The starting design is an 84-residue helical minibinder, modelled against the TIR-like domain of the Thoeris protein ThsB from Bacillales.

Target sequence: MGKKVFVSYKSEPEDTRYKNLLVAWSENDNGYFDIKFNDMSVGVSINSENANYIKSVIKNRIKESSVFLILVGKNTHNSDWCKWEIDKAVELGKKIVAVKINKSYTPPANLYGIGAEWAMSFTYDAIKKALDS

Starting binder sequence: DELSEEELLDAAVVLTKLMAAGGDPSKVTRKQYEALDSDDKALLKKIAKLSAAQKARIASYQKSMGGMPFTQSDLDHILSLAKQ

Predicted starting complex, target first:
């Protein structure tokens, strides 16, 4: 059974590379993952006029997923979009999986106390375990 | 000439894309190679010219991430598709 996973990440070069590896794994994994993600917010302030459409698209993509997965990169804790997406996933009652790209990276504050399952490293086995738990 | 984390990740992505269609790296075909975009093909050609030690580092990195394992023979096969 494939899991429908929405992937939240900050669109910086490092985070994007890890998102790309996750996507490649999902295509290699005979349908275990069904990955969705959003890059429409690149260069758009969450408080801008354009953001309302983007928010509706993201909310629908999260609503259609069974799991919300966030990649915790170096600057993810400062991402207004990632923090908003976490709040929407909680509001919609989604399973939350948090993946640290690096063990030393600080997660967004709103990722604590919400029952998230954690992968403390970006490896296939750690992520799969968190998704399957 | 150590490979950067960025280079190792980029290599892991393109190699994983090639293995997607059946999960068997020994059976990657010319058609699968030709379906890659030009940036991915250019990366594979670059990897094919790396030293044996650098290629071993790529294989070791792929294994450490837990992606689909491949043998040196599998890597040589995939890289031969990139040679002109």
């Amino acid at each position: 059974m494939g899991k429908k996973v929405f992937v939240s990440y900050k669109s910086e070069p490092e985070d994007t590379r890890y998102k790309n590896l996750l996507v490649a794994w999902s295509e290699n994994d005979n349908g275990y993952f069904d990955i969705k993600f959003n890059d429409m917010s690149v260069g758009v302030s969450i408080n801008s006029e354009n953001a309302n459409y983007i928010k509706s698209v993201i909310k629908n993509r999260i609503k259609e997923s069974s799991v919300f997965l966030i990649l915790v990169g170096k600057n993810t804790h400062n991402s207004d979009w990632c923090k908003w997406e976490i709040d929407k996933a909680v509001e919609l009652g989604k399973k939350i999986v948090a993946v640290k790209i690096n063990k030393s990276y600080t997660p967004p504050a709103n990722l604590y106390g919400i029952g998230a399952e954690w992968a403390m490293s970006f490896t296939y086995d750690a992520i799969k375990k968190a998704l399957d738990s | 000439d150590e490979l950067s984390e960025e280079e190792l990740l980029d290599a892991a992505v393109v190699l994983t894309k090639l293995m997607a269609a059946g999960g068997d790296p020994s059976k990657v075909t010319r058609k699968q190679y030709e379906a890659l975009d030009s940036d991915d093909k250019a990366l594979l050609k670059k990897i094919a010219k790396l030293s044996a030690a650098q290629k071993a580092r790529i294989a070791s990195y792929q294994k450490s991430m837990g992606g689909m394992p491949f043998t040196q023979s599998d890597l040589d096969h995939i890289l031969s598709l990139a040679k002109q």

The binder lays its helix 1 along a helical stretch of the target. Binder E5 hydrogen-bonds to target Y18, and binder L9 rests against target R17 and Y18. Binder E6 and D10 also meet R17, with D10 forming a salt bridge. Further along, binder V13 touches target N20 and L21, binder T16 sits against target A24, W25 and N28, and binder A20 meets target E27. From helix 4, binder M65 contacts target F122 and makes a backbone hydrogen bond with target Y124.

Nothing here was measured: all structures and effects on binding come from a model. Substitutions always refer to the binder, and each trial starts from, and is compared with, the best design so far.

Trial 1. What happens with L9I in helix 1 and M68P in a loop?

Prediction: The pair is predicted to improve binding. I9 keeps leucine's contacts with target R17 and Y18, while P68 settles against target N28, which methionine only grazed. Proline restricts the backbone and may steady this loop, though the effects of the two substitutions cannot be separated. Both are carried forward.

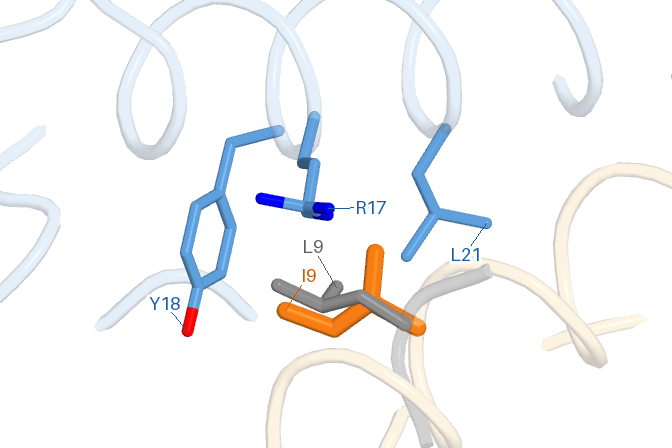
L9I beside target R17, Y18 and L21, with the old side chain in gray, the new one in orange and target residues in blue. In every panel, a dashed line is a polar contact in that particular model; only those that persist from model to model count as bonds in the text.

Trial 2. How does the design fare with D10L in helix 1 and M65F in helix 4?

Prediction: The modelled interaction gets much weaker, and the binder has no reliable placement. Leucine cannot make D10's salt bridge to target R17. Phenylalanine puts a rigid ring where flexible M65 lay against target W25 and F122. Either could be responsible, and neither is kept.

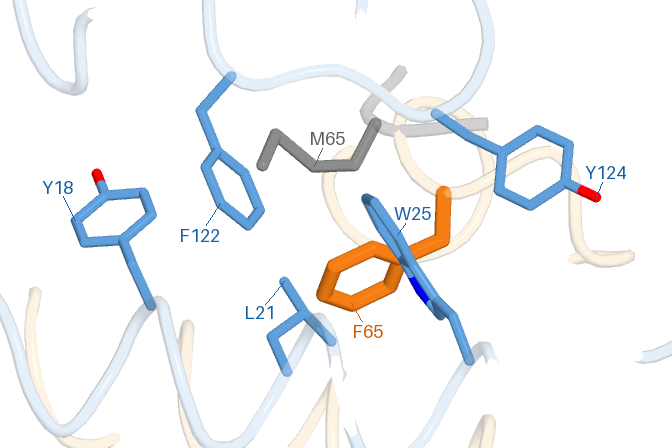
M65F laid onto the earlier design's pose, with target Y18, L21, W25, F122 and Y124.

Trial 3. What do I9E, M65I and the loop substitution G66T do together?

Prediction: They are predicted to be very damaging, leaving the binding position uncertain. Glutamate brings charge to the spot where I9 covered target R17 and the ring of Y18. Isoleucine and threonine both branch close to the backbone, which might disturb binder residue 65's hydrogen bond to target Y124. All three are dropped.

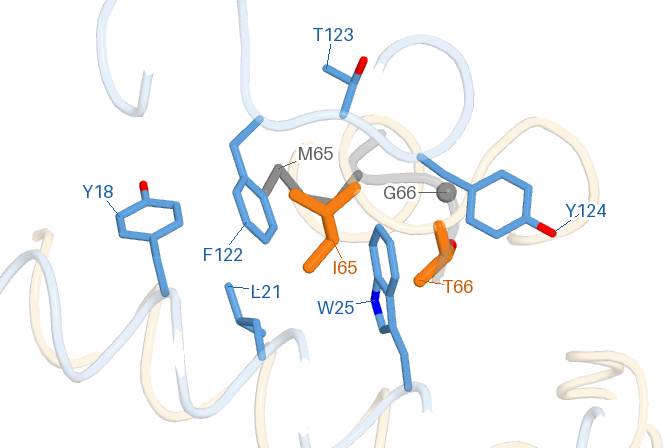
M65I and G66T with target Y18, L21, W25, F122, T123 and Y124.

Trial 4. What follows from K17L and A20G in helix 1, along with P68E?

Prediction: This variant is expected to be a far weaker binder, and the model cannot dock it with confidence. Binder K17 and A20 only brushed target A24 and D29, respectively, while P68 lay against target N28. Glycine may loosen the helix, and glutamate adds negative charge near an acidic part of the target. No single cause can be picked out, and the set is discarded.

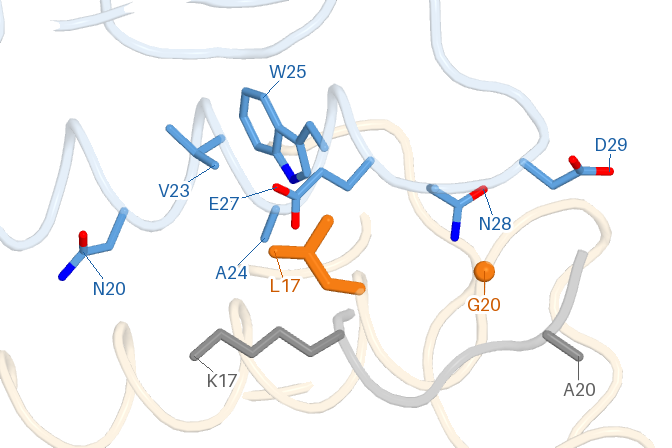
K17L and A20G laid onto the earlier design's pose, with target N20, V23, A24, W25, E27, N28 and D29.

Trial 5. What does G66N do alone?

Prediction: It is predicted to impair binding severely, with no dependable arrangement of the two proteins. Binder G66 makes only slight contact with target Y124, so lost contact explains little. More likely, the loop needs glycine's backbone freedom or has no room for a side chain, which would also fit the result with G66T. Glycine stays.

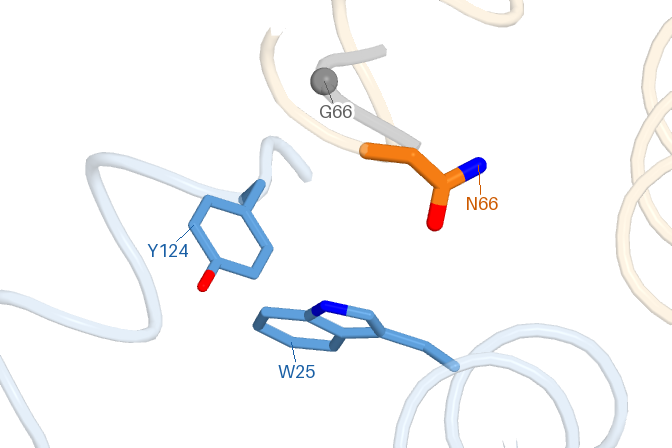
G66N beside target W25 and Y124.

Trial 6. How do I9K, A12V and M65G affect the design?

Prediction: The modelled interaction weakens sharply, and the binder's position is unresolved. Lysine places a positive charge where I9 met the positive target R17. Glycine removes the side chain that touched target W25 and F122, while valine adds bulk where A12 skimmed target L21. The first two are plausible causes, but none is isolated or kept.

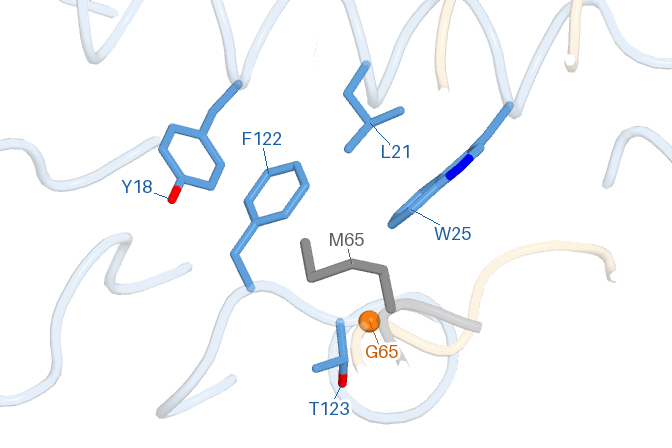
M65G laid onto the earlier design's pose, with target Y18, L21, W25, F122 and T123.

Trial 7. What comes of I9T, D10L and V13I, all in helix 1?

Prediction: The variant is expected to be a weaker binder. The smaller, more polar T9 still touches target R17 but loses Y18. L10 rests against R17 without a salt bridge, and I13 adds R17 to its contacts with target N20 and L21. Binder E5 also comes close to the like-charged target E14. The added contact apparently does not repay these costs, and the set is dropped.

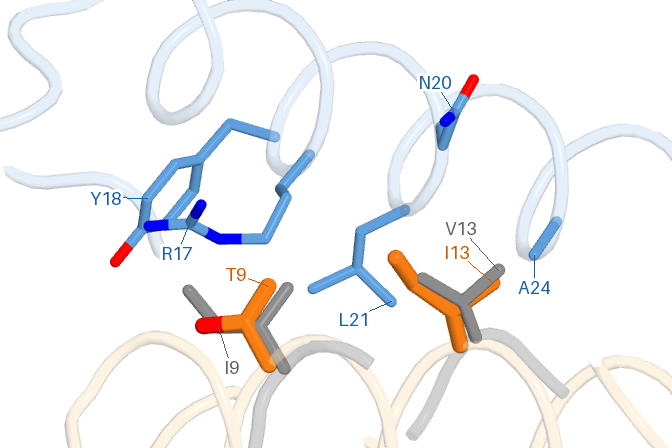
V13I and I9T with target R17, Y18, N20, L21 and A24.

Trial 8. What is the effect of E6A with D10H?

Prediction: The pair is predicted to be highly damaging, and no trustworthy binding position emerges. In the best design so far, binder E6 and D10 both form salt bridges with target R17. Alanine and a mostly uncharged histidine can replace neither, so the arginine probably loses its charge partners. The pair is not kept.

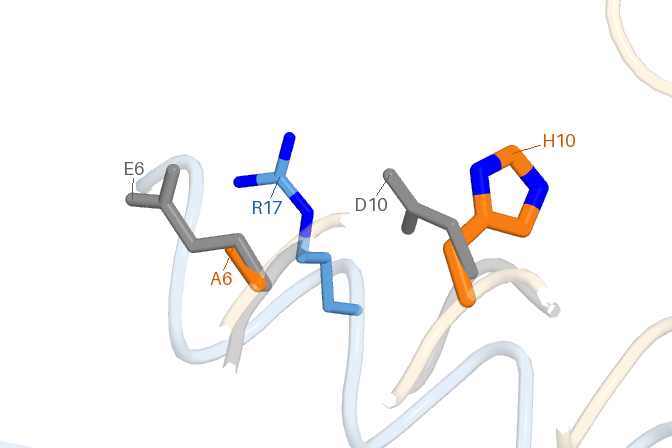
D10H and E6A laid onto the earlier design's pose, beside target R17.

Trial 9. What happens when E6A comes with D1N and M65L?

Prediction: The modelled interaction gets stronger. Binder residue 1 has no steady target contact before or after. A6 gives up its salt bridge but still touches target R17, and D10 remains, suggesting that one acidic partner is enough. L65 loses target F122 while keeping W25 and the backbone hydrogen bond to Y124.

Elsewhere, binder I9 reaches target L21 and binder Y61 hydrogen-bonds to target Y18, although binder E5 nears target E14. Leucine may let the two helices seat better, but the gain belongs to the set. All three are carried forward.

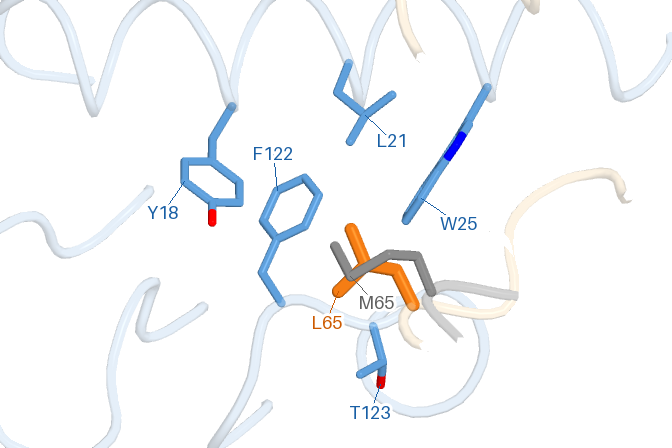
M65L with target Y18, L21, W25, F122 and T123.

Trial 10. What does A12L in helix 1 do?

Prediction: It is predicted to be advantageous. Like alanine, leucine only grazes target L21. Hydrogen bonds are actually lost, from binder Y61 to target Y18 and from binder M19 to target N28, so the contacts do not explain the gain. Leucine might fill space within the binder or at the interface edge. It is carried forward.

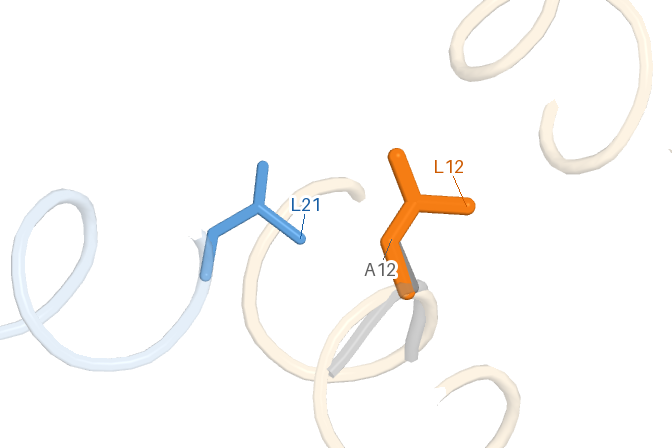
A12L beside target L21.

Trial 11. How does the design respond to A52P in helix 4?

Prediction: The substitution is predicted to be tolerated, with binding about the same. Neither residue makes steady contact with the target. Proline often disrupts helices, but here it seems to leave the binding surface undisturbed. A52 stays.

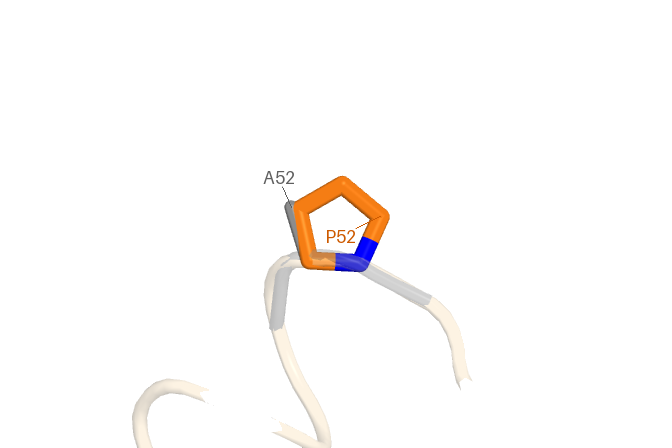
A52P, with no target residue close enough to be drawn.

Trial 12. What results from I9E, D10E and L65F?

Prediction: The set is predicted to impair binding greatly, and the model finds no convincing placement. Glutamate replaces the nonpolar I9 that lay against target R17, Y18 and L21. D10E preserves charge but lengthens the side chain that bridges to R17, and L65F enlarges the one against target W25. Blame cannot be assigned, and none is kept.

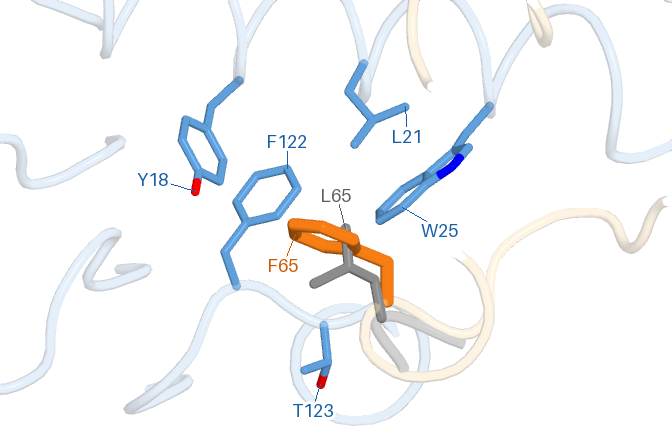
L65F with target Y18, L21, W25, F122 and T123.

Trial 13. What does E5M in helix 1 do?

Prediction: The modelled interaction is essentially unchanged. Binder E5 hydrogen-bonds to target Y18 but lies near the like-charged target E14, whereas M5 has no steady contact. Losing an attraction and a repulsion together may cancel out. Binder Y61 regains its bond to Y18, binder D10 and L12 sit closer to target R17 and L21, respectively, and binder I9 loses L21. E5 stays.

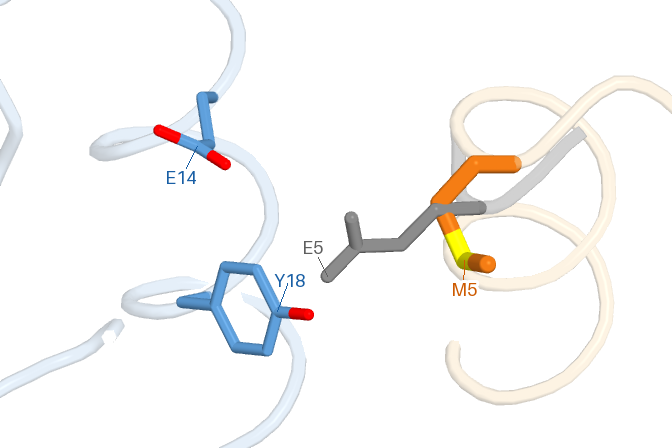
E5M beside target E14 and Y18.

Trial 14. How does I9M fare?

Prediction: This variant is expected to be a weaker binder. Methionine reaches the same target residues as isoleucine: R17, Y18 and L21. Binder D10 and L12 gain contact with the target, but binder Q62 loses its hydrogen bond to target W25. Being nonpolar is apparently not enough here, and isoleucine's compact, less flexible shape may fit better. I9 stays.

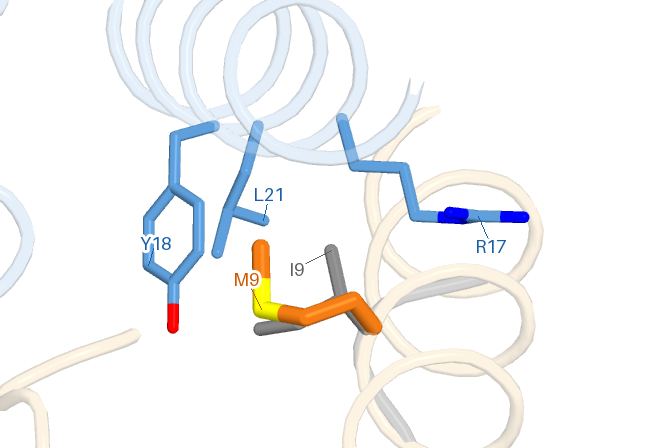
I9M with target R17, Y18 and L21.

Trial 15. What do A6V, K17R and L65F do together?

Prediction: The modelled interaction gets much weaker. V6 still touches target R17, and the new binder arginine meets target A24 and forms a salt bridge with target E27. F65 keeps target W25 and the Y124 hydrogen bond while adding Y18, L21 and F122. However, binder E5 moves away from target Y18 and E14, and binder I9 loses target L21.

The ring may wedge helix 1 away from the target. That would fit the other F65 variants, though each had accompanying substitutions. More contacts need not mean a better fit, and the set is dropped.

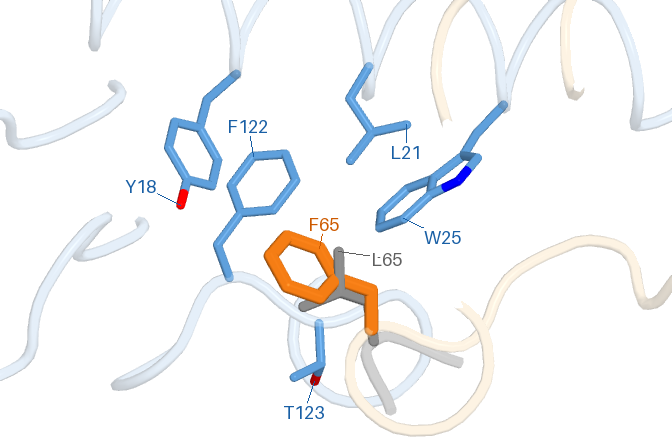
L65F among target Y18, L21, W25, F122 and T123.

Trial 16. What follows from E5I and A20N, with Q62M in helix 4?

Prediction: They are predicted to be severely damaging, and the binder adopts a different pose. Binder residue 20 leaves target E27 and N28 to touch target E14 and hydrogen-bond to target R17. Binder residue 5 leaves target Y18 and faintly contacts target N28. M62 lacks glutamine's hydrogen bond to target W25. That loss, or crowding at binder position 20, may disfavor the original arrangement. None is kept.

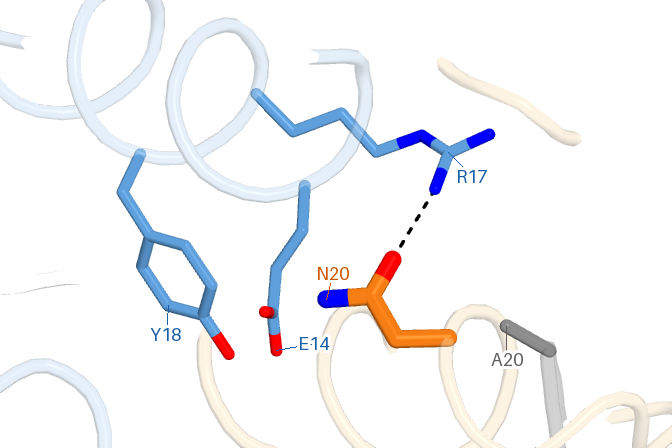
A20N with target E14, R17 and Y18, the old binder laid onto the new pose.

Trial 17. What happens when E5M is paired with S64K in helix 4?

Prediction: The pair is predicted to be tolerated, with no clear gain. M5 again gives up both the bond to target Y18 and the repulsion from target E14. K64, like serine, only brushes target T123, so its charge probably matters little. Binder D10 gains contact with target R17, while binder I9 and A20 lose target L21 and N28, respectively. Neither substitution is kept.

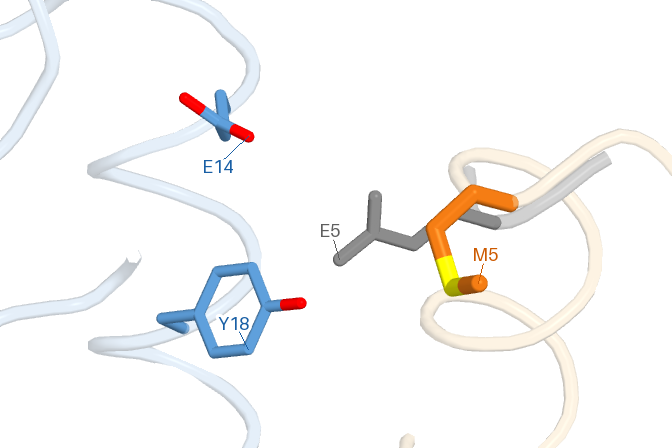
E5M shown with target E14 and Y18.

Trial 18. What is the effect of D37S in a loop and A59V in helix 4?

Prediction: Binding is expected to stay about the same. Neither position has steady target contact before or after, which probably explains the indifference, and the only gain is closer contact between binder D10 and target R17. The pair is not carried forward.

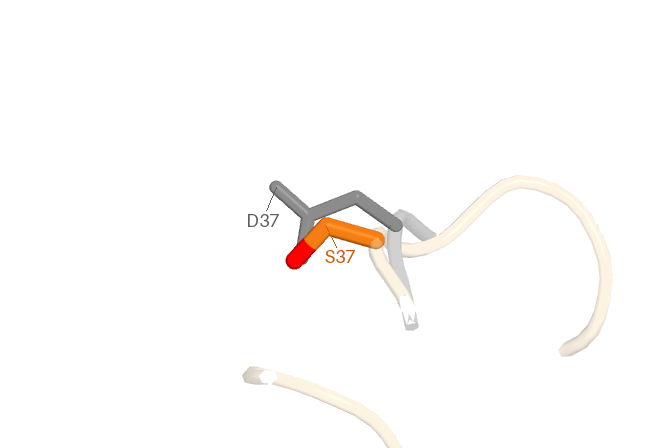
D37S, with no target residue near enough to be drawn.

The best design overall is the one from trial 10, carrying D1N, E6A, L9I, A12L, M65L and M68P. It is expected to be a much stronger binder than the starting design, and its interface is modelled with confidence.

Final binder sequence: NELSEAELIDALVVLTKLMAAGGDPSKVTRKQYEALDSDDKALLKKIAKLSAAQKARIASYQKSLGGPPFTQSDLDHILSLAKQ

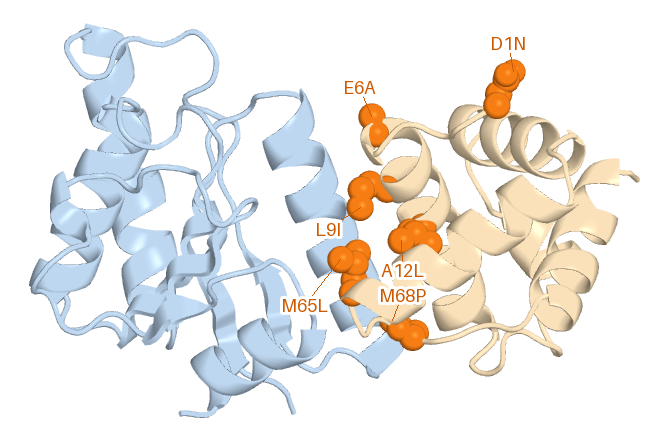
The final complex, with the target in pale blue, the binder in pale orange and side chains that differ from the start as orange spheres.

For this target, the predictions favor a helix that covers target R17, Y18 and L21 with compact nonpolar side chains and supplies an acidic partner for R17. On the binder, that means isoleucine at 9 and aspartate at 10, with alanine sufficient at 6. Leucine is favored over alanine at 12. Binder V13, T16 and A20 continue the interface toward target W25, E27 and N28, although none was varied alone.

Around target W25, the predictions favor binder L65, with its backbone bonded to target Y124, followed by glycine at 66. Binder Q62 adds a hydrogen bond to W25, and binder P68 lies against W25 and N28. The tested changes at binder positions 5, 37, 52, 59 and 64 that were made apart from the core interface have little predicted effect.

The clearest things to avoid are asparagine at 66 and methionine at 9, each predicted to impair binding alone. Combined substitutions also argue, less directly, against polar or charged residues at 9, replacing D10, and phenylalanine, isoleucine or glycine at 65.